# Minibinder variants against a DUF6916 domain-containing protein

The target is a DUF6916 domain-containing protein from Alphaproteobacteria.

Target sequence: MKLPTPEDFEPWVGKVVRVLTVPEPVEVRLLRLHRKAHLVNEFREPFTLIFESPETVYLLDETYEFDCGNGGPYPIAISQLQPRPGQPRLYQATFC

Starting binder sequence: YLESLLRNEEKFFDFLTDVINFAPKKEKKEVVRRLERILRKSPKVSRRIRSMFKNFKISIEMLLAA

Folding the sequences together gives this model.
């Protein structure tokens, strides 16, 4: 059994990631990985991922499989951040 | 008491982190079950808290499959 870690996603930062939607995959970019290193635990360092999509791409608050070549697919639940009209959409995923 | 955590994202995050790191398997399962029930009845819970719970549930399922 294998939990995802921040190290699994660090190679994805700045890169285009495929979200395995139907009928066809969509592309987003992993904009930022934010570690919550102030809370050190014995199991897994908590972290947050921020994804960016073009305004024309709209992902729901759902679990999707995210794939960036060698690292995926990983099931990740996202929520959309405050919409910014005329700007790319942002999504957040928080891992405890 | 669990319902009060749903109003504070930081407290909810801390609670889930404690459960995933320290609770025995039976307690992990029970927390998932109780939160699922509460979230179904709680329409005002933020989108971030709901998605945080979804990732927590995925993590618990992976741990318990071992």

All structures and binding effects described here, however believable, are computed rather than measured.

## Ser51Ala, Lys54Arg, Ala66Gln

Ser51Ala and Lys54Arg in binder helix 4, with Ala66Gln at the C-terminus, give a predicted gain and form the new reference. Ala51, like the serine, only brushes target Ala77 to Ser79. Arg54 keeps the lysine's hydrogen bond to the target's Asp61 backbone and its packing on Ala77, and Gln66 makes no steady contact. Binder Met62 newly reaches target Lys2, but such small shifts leave the gain largely unexplained.

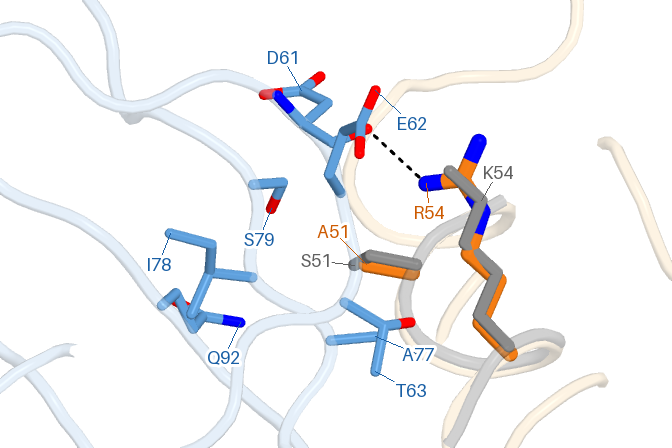
Lys54Arg and Ser51Ala near target Asp61, Ala77 and Ser79, with old side chains gray, new ones orange and target residues blue. These views use one predicted model apiece and draw its polar contacts as dashes; the text goes by what most predictions agree on, which may be fewer bonds.

## Phe13Ser, Ile20Phe, Gln66Ala

Combining Phe13Ser and Ile20Phe in helix 2 with Gln66Ala brings a predicted loss, so the reference stays. Binder Phe13 packs on target Lys36, Pro46, Thr94 and Cys96, whereas serine only grazes Pro46 and Cys96. Binder position 20 trades target Phe43 for Leu3 and Arg44, and position 66 remains free. Leaving the patch under Phe13 mostly uncovered is a plausible cost, though it is not isolated.

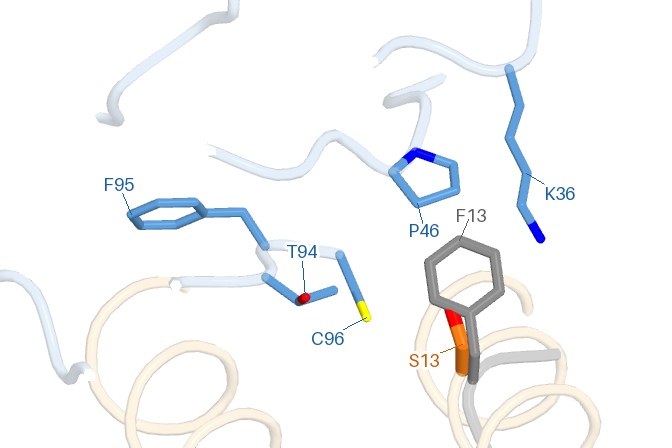
Phe13Ser beside target Lys36, Pro46, Thr94 and Cys96.

## Phe13Ile, Asn21Glu, Met62Ile

Phe13Ile and Asn21Glu in helix 2, plus Met62Ile in helix 4, yield a predicted gain and are carried forward. Ile13 retains target Pro46 and Cys96, Glu21 gives up the asparagine's hydrogen bond to the target's Phe43 backbone, and Ile62 holds target Met1 to Leu3 but releases Pro75. Meanwhile binder Thr17 settles on target Pro46, and binder Ile20 shifts from target Phe43 to Arg44. The replaced positions all shed contacts, so the benefit may lie in how the helices reseat.

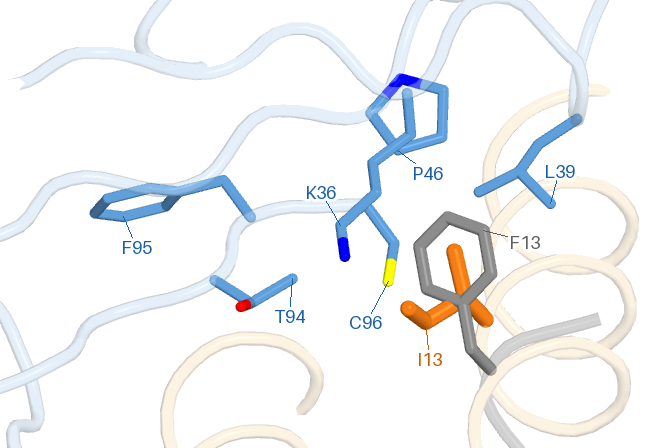
Phe13Ile among target Lys36, Pro46, Thr94 and Cys96.

## Ile13Ser, Ile20Leu, Arg47Lys, Asn55Asp

With Ile13Ser and Ile20Leu in helix 2 and Arg47Lys and Asn55Asp in helix 4, the predicted loss is large, and the variant is dropped. It has no reliable placement on the target. In the reference, the two isoleucines cover target Pro46, Arg44 and Cys96, Arg47 forms a salt bridge with target Asp61, and Asn55 hydrogen-bonds to the backbone of target Ala77 and Thr94. Aspartate lacks asparagine's side-chain donor and would put a charge against that backbone, one of several possible causes.

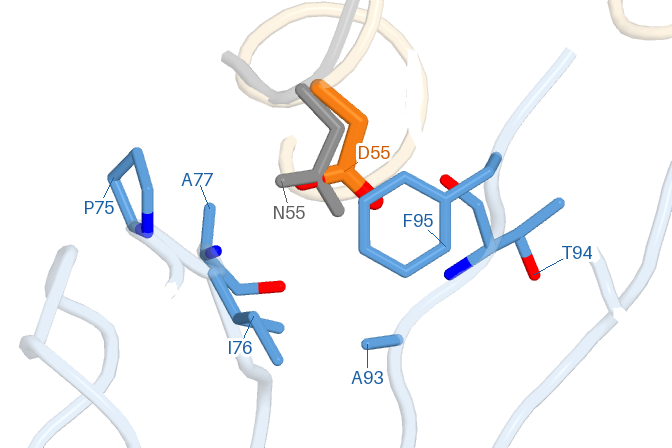
Asn55Asp, overlaid on the reference pose, near target Ala77, Thr94 and Phe95.

## Arg7Glu, Ile13Gln, Glu21Asn

Arg7Glu in helix 1, with Ile13Gln and Glu21Asn in helix 2, leaves predicted binding about level, and the reference stands. Binder position 7 is off the interface either way. Gln13 keeps target Pro46, exchanges Cys96 for Thr94 and hydrogen-bonds to the Phe95 backbone, while Asn21 bonds to the target's Arg44 backbone. These polar contacts may only just repay the cost of shedding water.

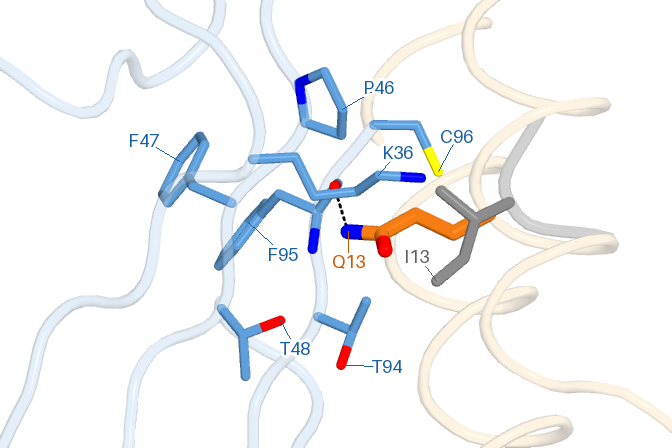
Ile13Gln beside target Pro46, Thr94, Phe95 and Cys96.

## Asp14Ile, Leu16Gly

Asp14Ile and Leu16Gly, both in helix 2, produce a predicted gain and enter the reference. Asp14 has no steady partner, but Ile14 packs on target Leu39, a natural hydrophobic match. Gly16 gives up most of the leucine's contact with target Cys96, which binder Phe12 now covers, and binder Glu10 also reaches target Leu39. The new packing may outweigh glycine's usual cost to a helix, though the replacements are not tested separately.

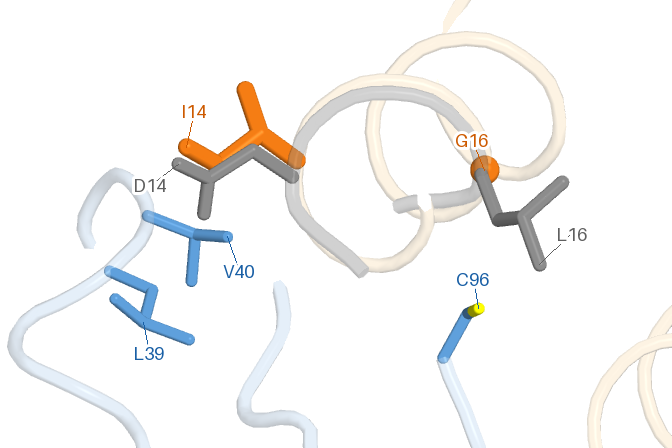
Asp14Ile and Leu16Gly with target Leu39, Val40 and Cys96.

## Leu63Glu

Leu63Glu, near the end of helix 4, makes no appreciable predicted difference and is not kept. Both side chains pack on target Leu3. At this edge, glutamate can probably offer its methylene groups while leaving its charge in water.

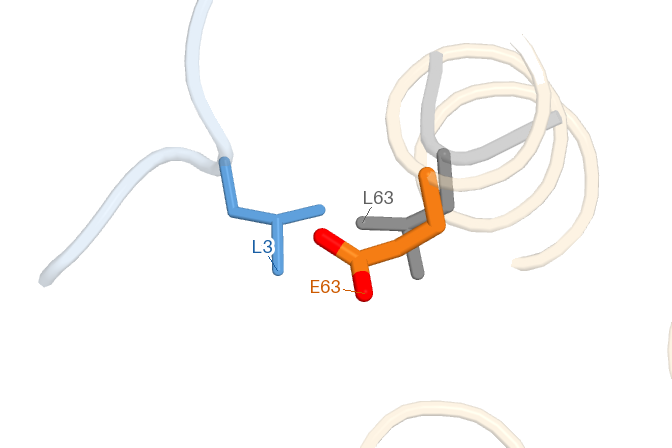
Leu63Glu next to target Leu3.

## Phe12Gly, Phe22Met, Ile58Ala, Ile62Gly

Phe12Gly and Phe22Met in helix 2, together with Ile58Ala and Ile62Gly in helix 4, cause a large predicted loss and are discarded. The modelled arrangement becomes uncertain. In the reference, Phe12 covers target Cys96, Phe22 skims Phe43, Ile58 rests on Pro75 and Ile62 lies along Met1 to Leu3. Glycine and alanine remove much of that nonpolar surface, and added glycines may also loosen the helices.

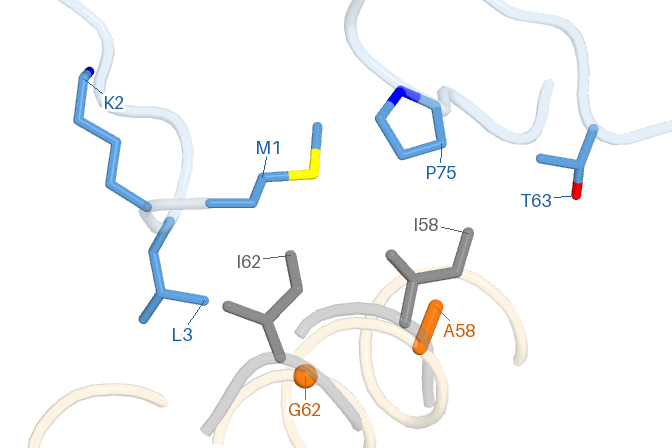
Ile62Gly and Ile58Ala, overlaid on the reference pose, near target Met1 to Leu3 and Pro75.

## Glu21Tyr, Arg54Trp, Asn55Trp

For Glu21Tyr in helix 2 with Arg54Trp and Asn55Trp in helix 4, the prediction is a large loss, so none is retained. No dependable complex emerges. The reference has Glu21 on target Phe43, Arg54 bonded to the target's Asp61 backbone, and Asn55 fitted against target Ala77, Thr94 and Phe95. Tryptophan is probably too bulky for that last site and unlikely to reproduce its hydrogen bonds, although the other rings may contribute.

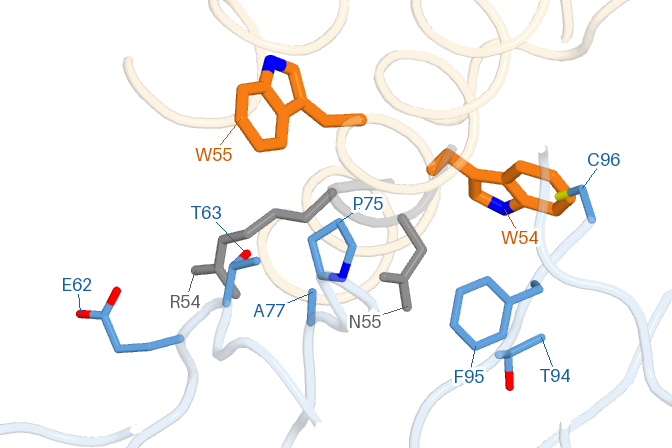
Asn55Trp and Arg54Trp, overlaid on the reference pose, near target Ala77, Thr94 and Phe95.

## Thr17Glu

Thr17Glu in helix 2 gives a large predicted loss by itself and is set aside. Binder Thr17 packs on target Val40 and Arg44, while the glutamate variant cannot be placed with confidence. A nearby arginine might seem to invite an acid, but this spot appears too snug for a longer, charged side chain.

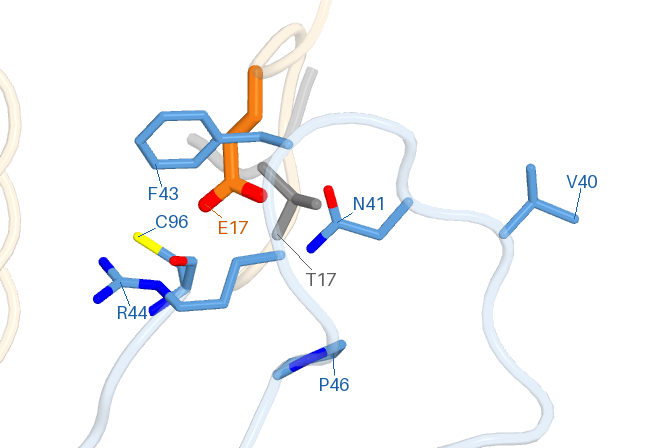
Thr17Glu among target Val40, Phe43, Arg44 and Pro46.

## Gly16Gln, Arg47Gln, Phe56Tyr, Gln66Phe

Gly16Gln in helix 2, Arg47Gln and Phe56Tyr in helix 4, and terminal Gln66Phe add up to a large predicted loss. The reference holds, and the variant's orientation is unresolved. Binder Gly16 and Phe56 only graze target Cys96, and Gln66 only grazes target Met1. The clearest chemical change is that neutral Gln47 cannot form the salt bridge with target Asp61, though crowding near Cys96 is also possible.

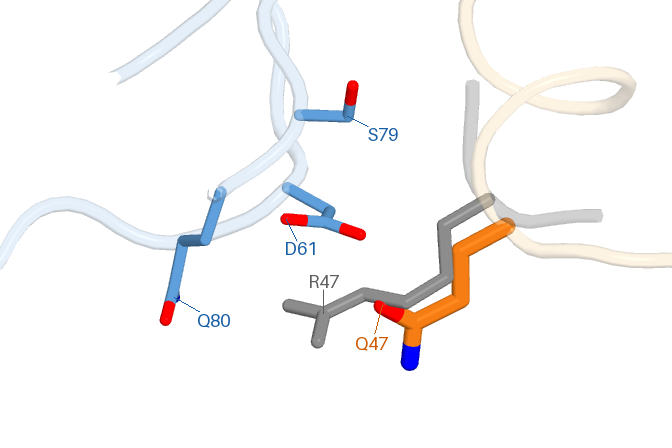
Arg47Gln, overlaid on the reference pose, near target Asp61, Ser79 and Gln80.

## Arg47Leu, Ala51Leu, Met52Tyr, Phe56Trp

Arg47Leu, Ala51Leu, Met52Tyr and Phe56Trp, all in helix 4, lead to a large predicted loss and go no further. The binder finds no trustworthy position. Leu47 removes the charge facing target Asp61, and the other replacements add bulk where Ala51 meets target Ile78, Met52 meets Thr94 and Phe56 approaches Cys96. Either effect could unseat the helix.

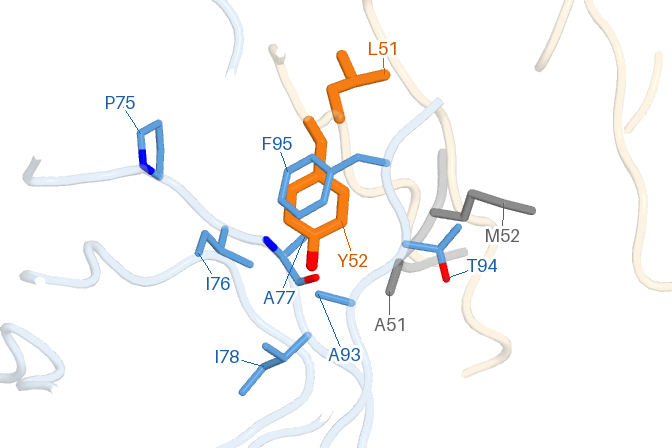
Ala51Leu and Met52Tyr, overlaid on the reference pose, near target Ala77, Ile78 and Thr94.

## Ile20Met, Ile58Val

Pairing Ile20Met in helix 2 with Ile58Val in helix 4 leaves the prediction essentially unchanged, and the reference remains. Met20 keeps target Arg44 and Cys96 and extends to Leu3, while the shorter Val58 loses most of its contact with target Pro75. The effects may cancel, or both may be minor.

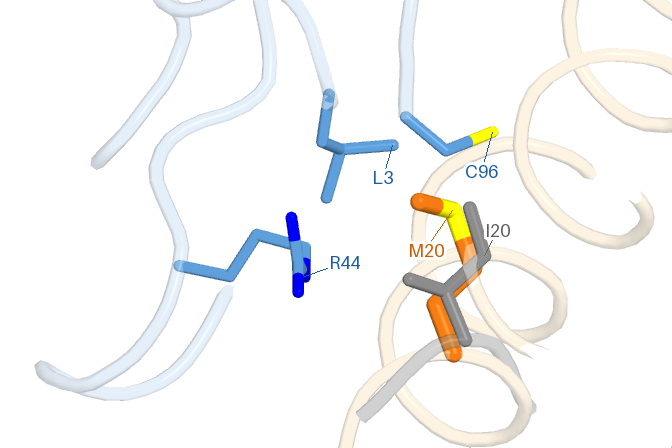
Ile20Met with target Leu3, Arg44 and Cys96.

## Arg47Tyr

Arg47Tyr alone, in helix 4, results in a large predicted loss and is not adopted. Tyrosine cannot supply arginine's salt bridge to target Asp61, and no convincing binding geometry is found. This isolates position 47 and suggests that losing the arginine also contributes to the earlier losses that include it.

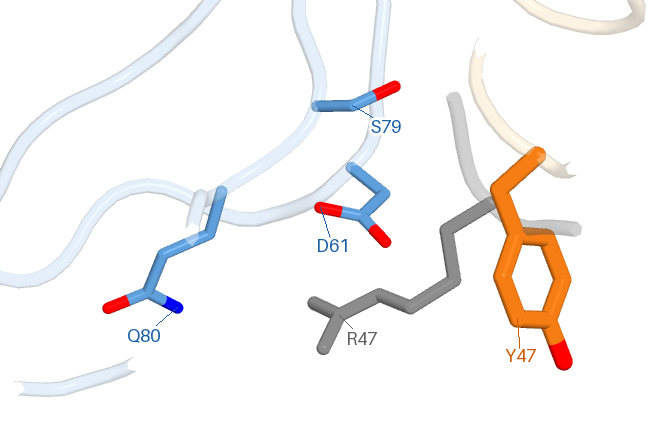
Arg47Tyr near target Asp61, Ser79 and Gln80.

## Arg48Gln

A single helix 4 replacement, Arg48Gln, delivers a predicted gain and becomes the reference. Arg48 rests on target Gln92, whereas Gln48 hydrogen-bonds to target Ser79 and the Gln80 backbone and packs on Leu81. The shorter amide, which both donates and accepts hydrogen bonds, seems better matched to this loop.

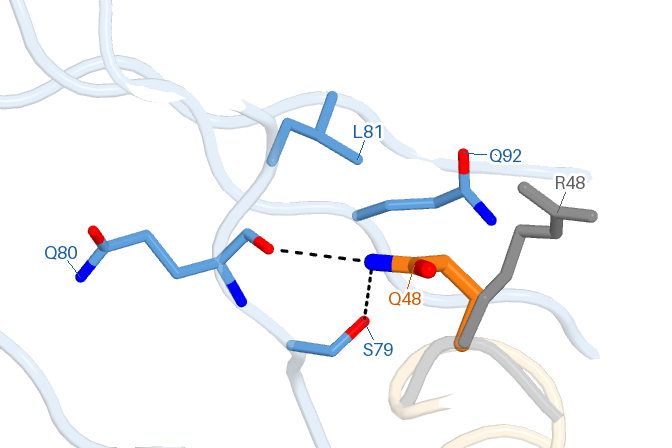
Arg48Gln with target Ser79, Gln80, Leu81 and Gln92.

## Ile13Met, Phe22Tyr, Ala51Thr

Ile13Met and Phe22Tyr in helix 2, with Ala51Thr in helix 4, incur a large predicted loss and are left behind. Met13 exchanges target Leu39 for Lys36, and binder position 22 stays unengaged. Thr51 gains a hydrogen bond to target Ser79, but binder Gln48 loses its bonds to Ser79 and Gln80, and binder Glu9 its bond to target Gln92. Threonine may be displacing a better arrangement, though the cause is not isolated.

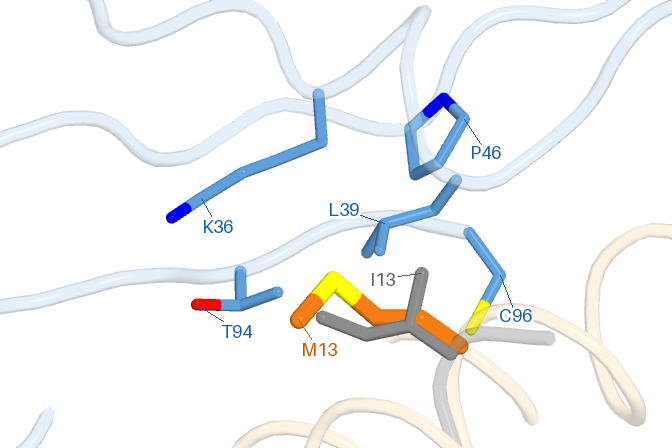
Ile13Met among target Lys36, Leu39, Pro46 and Thr94.

## Ile14Val, Ile20Val, Arg47Phe

When Ile14Val and Ile20Val in helix 2 accompany Arg47Phe in helix 4, a large predicted loss follows, and the reference is unchanged. Where this variant would sit is unclear. The valines shorten side chains that reach target Leu39, Arg44 and Cys96. Phe47 abolishes the salt bridge to target Asp61, which may be enough given the tyrosine result.

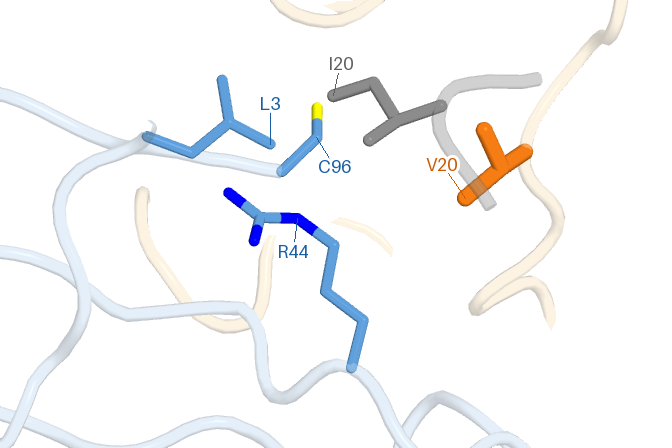
Ile20Val, overlaid on the reference pose, near target Leu3, Arg44 and Cys96.

## Ile14Val, Phe22Tyr, Ser59Tyr, Leu63Tyr

Ile14Val and Phe22Tyr in helix 2, plus Ser59Tyr and Leu63Tyr in helix 4, show a large predicted loss and are not taken forward. Where Ser59 only brushes target Leu3, Tyr59 packs on Leu3, Pro4, Pro75 and Phe95 and bonds to the Pro75 backbone. However, the binder shifts: Val14 and Glu10 leave target Leu39, Phe12 leaves Cys96 and Tyr63 leaves Leu3, while Tyr22 touches nothing steadily. The ring at position 59 may act as a wedge, gaining local contacts at the expense of helix 2.

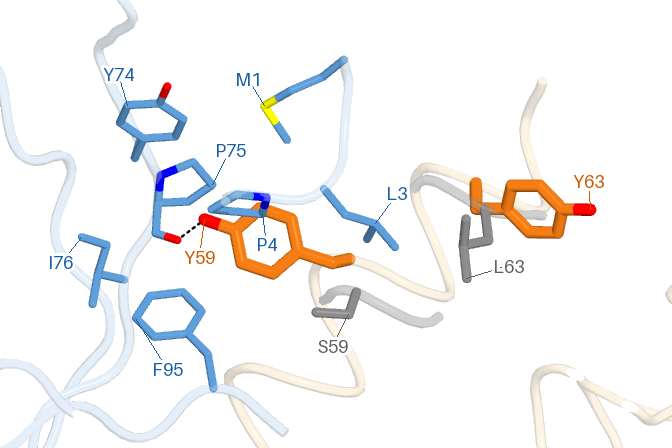
Ser59Tyr and Leu63Tyr near target Leu3, Pro4, Pro75 and Phe95.

## Tyr1Phe, Asp18Leu, Phe22Leu, Arg54Lys

Tyr1Phe at the N-terminus, Asp18Leu and Phe22Leu in helix 2, and Arg54Lys in helix 4 register a predicted gain and join the reference. Binder positions 18 and 22, previously without steady partners, both pack on target Phe43, and binder Glu21 bonds to the target's Arg44 backbone. Lys54 keeps target Ala77 but loses the bond to the Asp61 backbone, and position 1 remains free. Covering the Phe43 ring with leucines is the likeliest source of the shared gain.

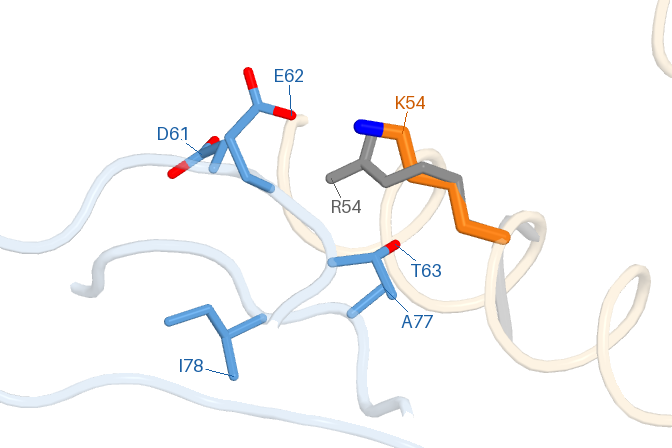
Arg54Lys near target Asp61, Thr63 and Ala77.

## What this target wants from a binder

This last reference is the best design overall, with a confidently modelled interface and a large predicted gain over the start.

Final binder sequence: FLESLLRNEEKFIIFGTLVIELAPKKEKKEVVRRLERILRKSPKVSRQIRAMFKNFKISIEILLAQ

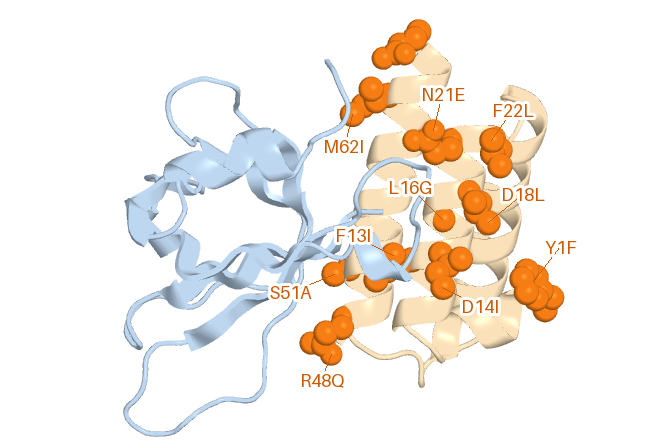
The final complex, with the target pale blue, the binder pale orange and side chains that differ from the start as orange spheres.

On binder helix 2, the predictions favor aliphatic side chains: Ile13 on target Leu39, Pro46 and Thr94, Ile14 on Leu39 and Val40, and Leu18 and Leu22 on Phe43. Binder Phe12 and Ile20 cover target Cys96, and compact, uncharged Thr17 fits against target Val40. Most of this support comes from grouped replacements.

On helix 4, they favor Arg47 opposite target Asp61 and Gln48 at the Ser79 to Leu81 loop, each supported by a single replacement. Every variant lacking Arg47 shows a large predicted loss, including the one with lysine. Binder Asn55 bonds to the backbone of target Ala77 and Thr94 and appears worth preserving, as do small Ala51 and the nonpolar packing of Met52, Ile58 and Ile62 on target Thr94, Pro75 and Met1 to Leu3. Binder position 63 tolerates leucine or glutamate.

The predictions disfavor glutamate at binder position 17 and, less certainly, serine at 13, added bulk at 51, 55 or 59, and stripping several hydrophobic side chains at once. New contacts seem to help only when both helices stay seated.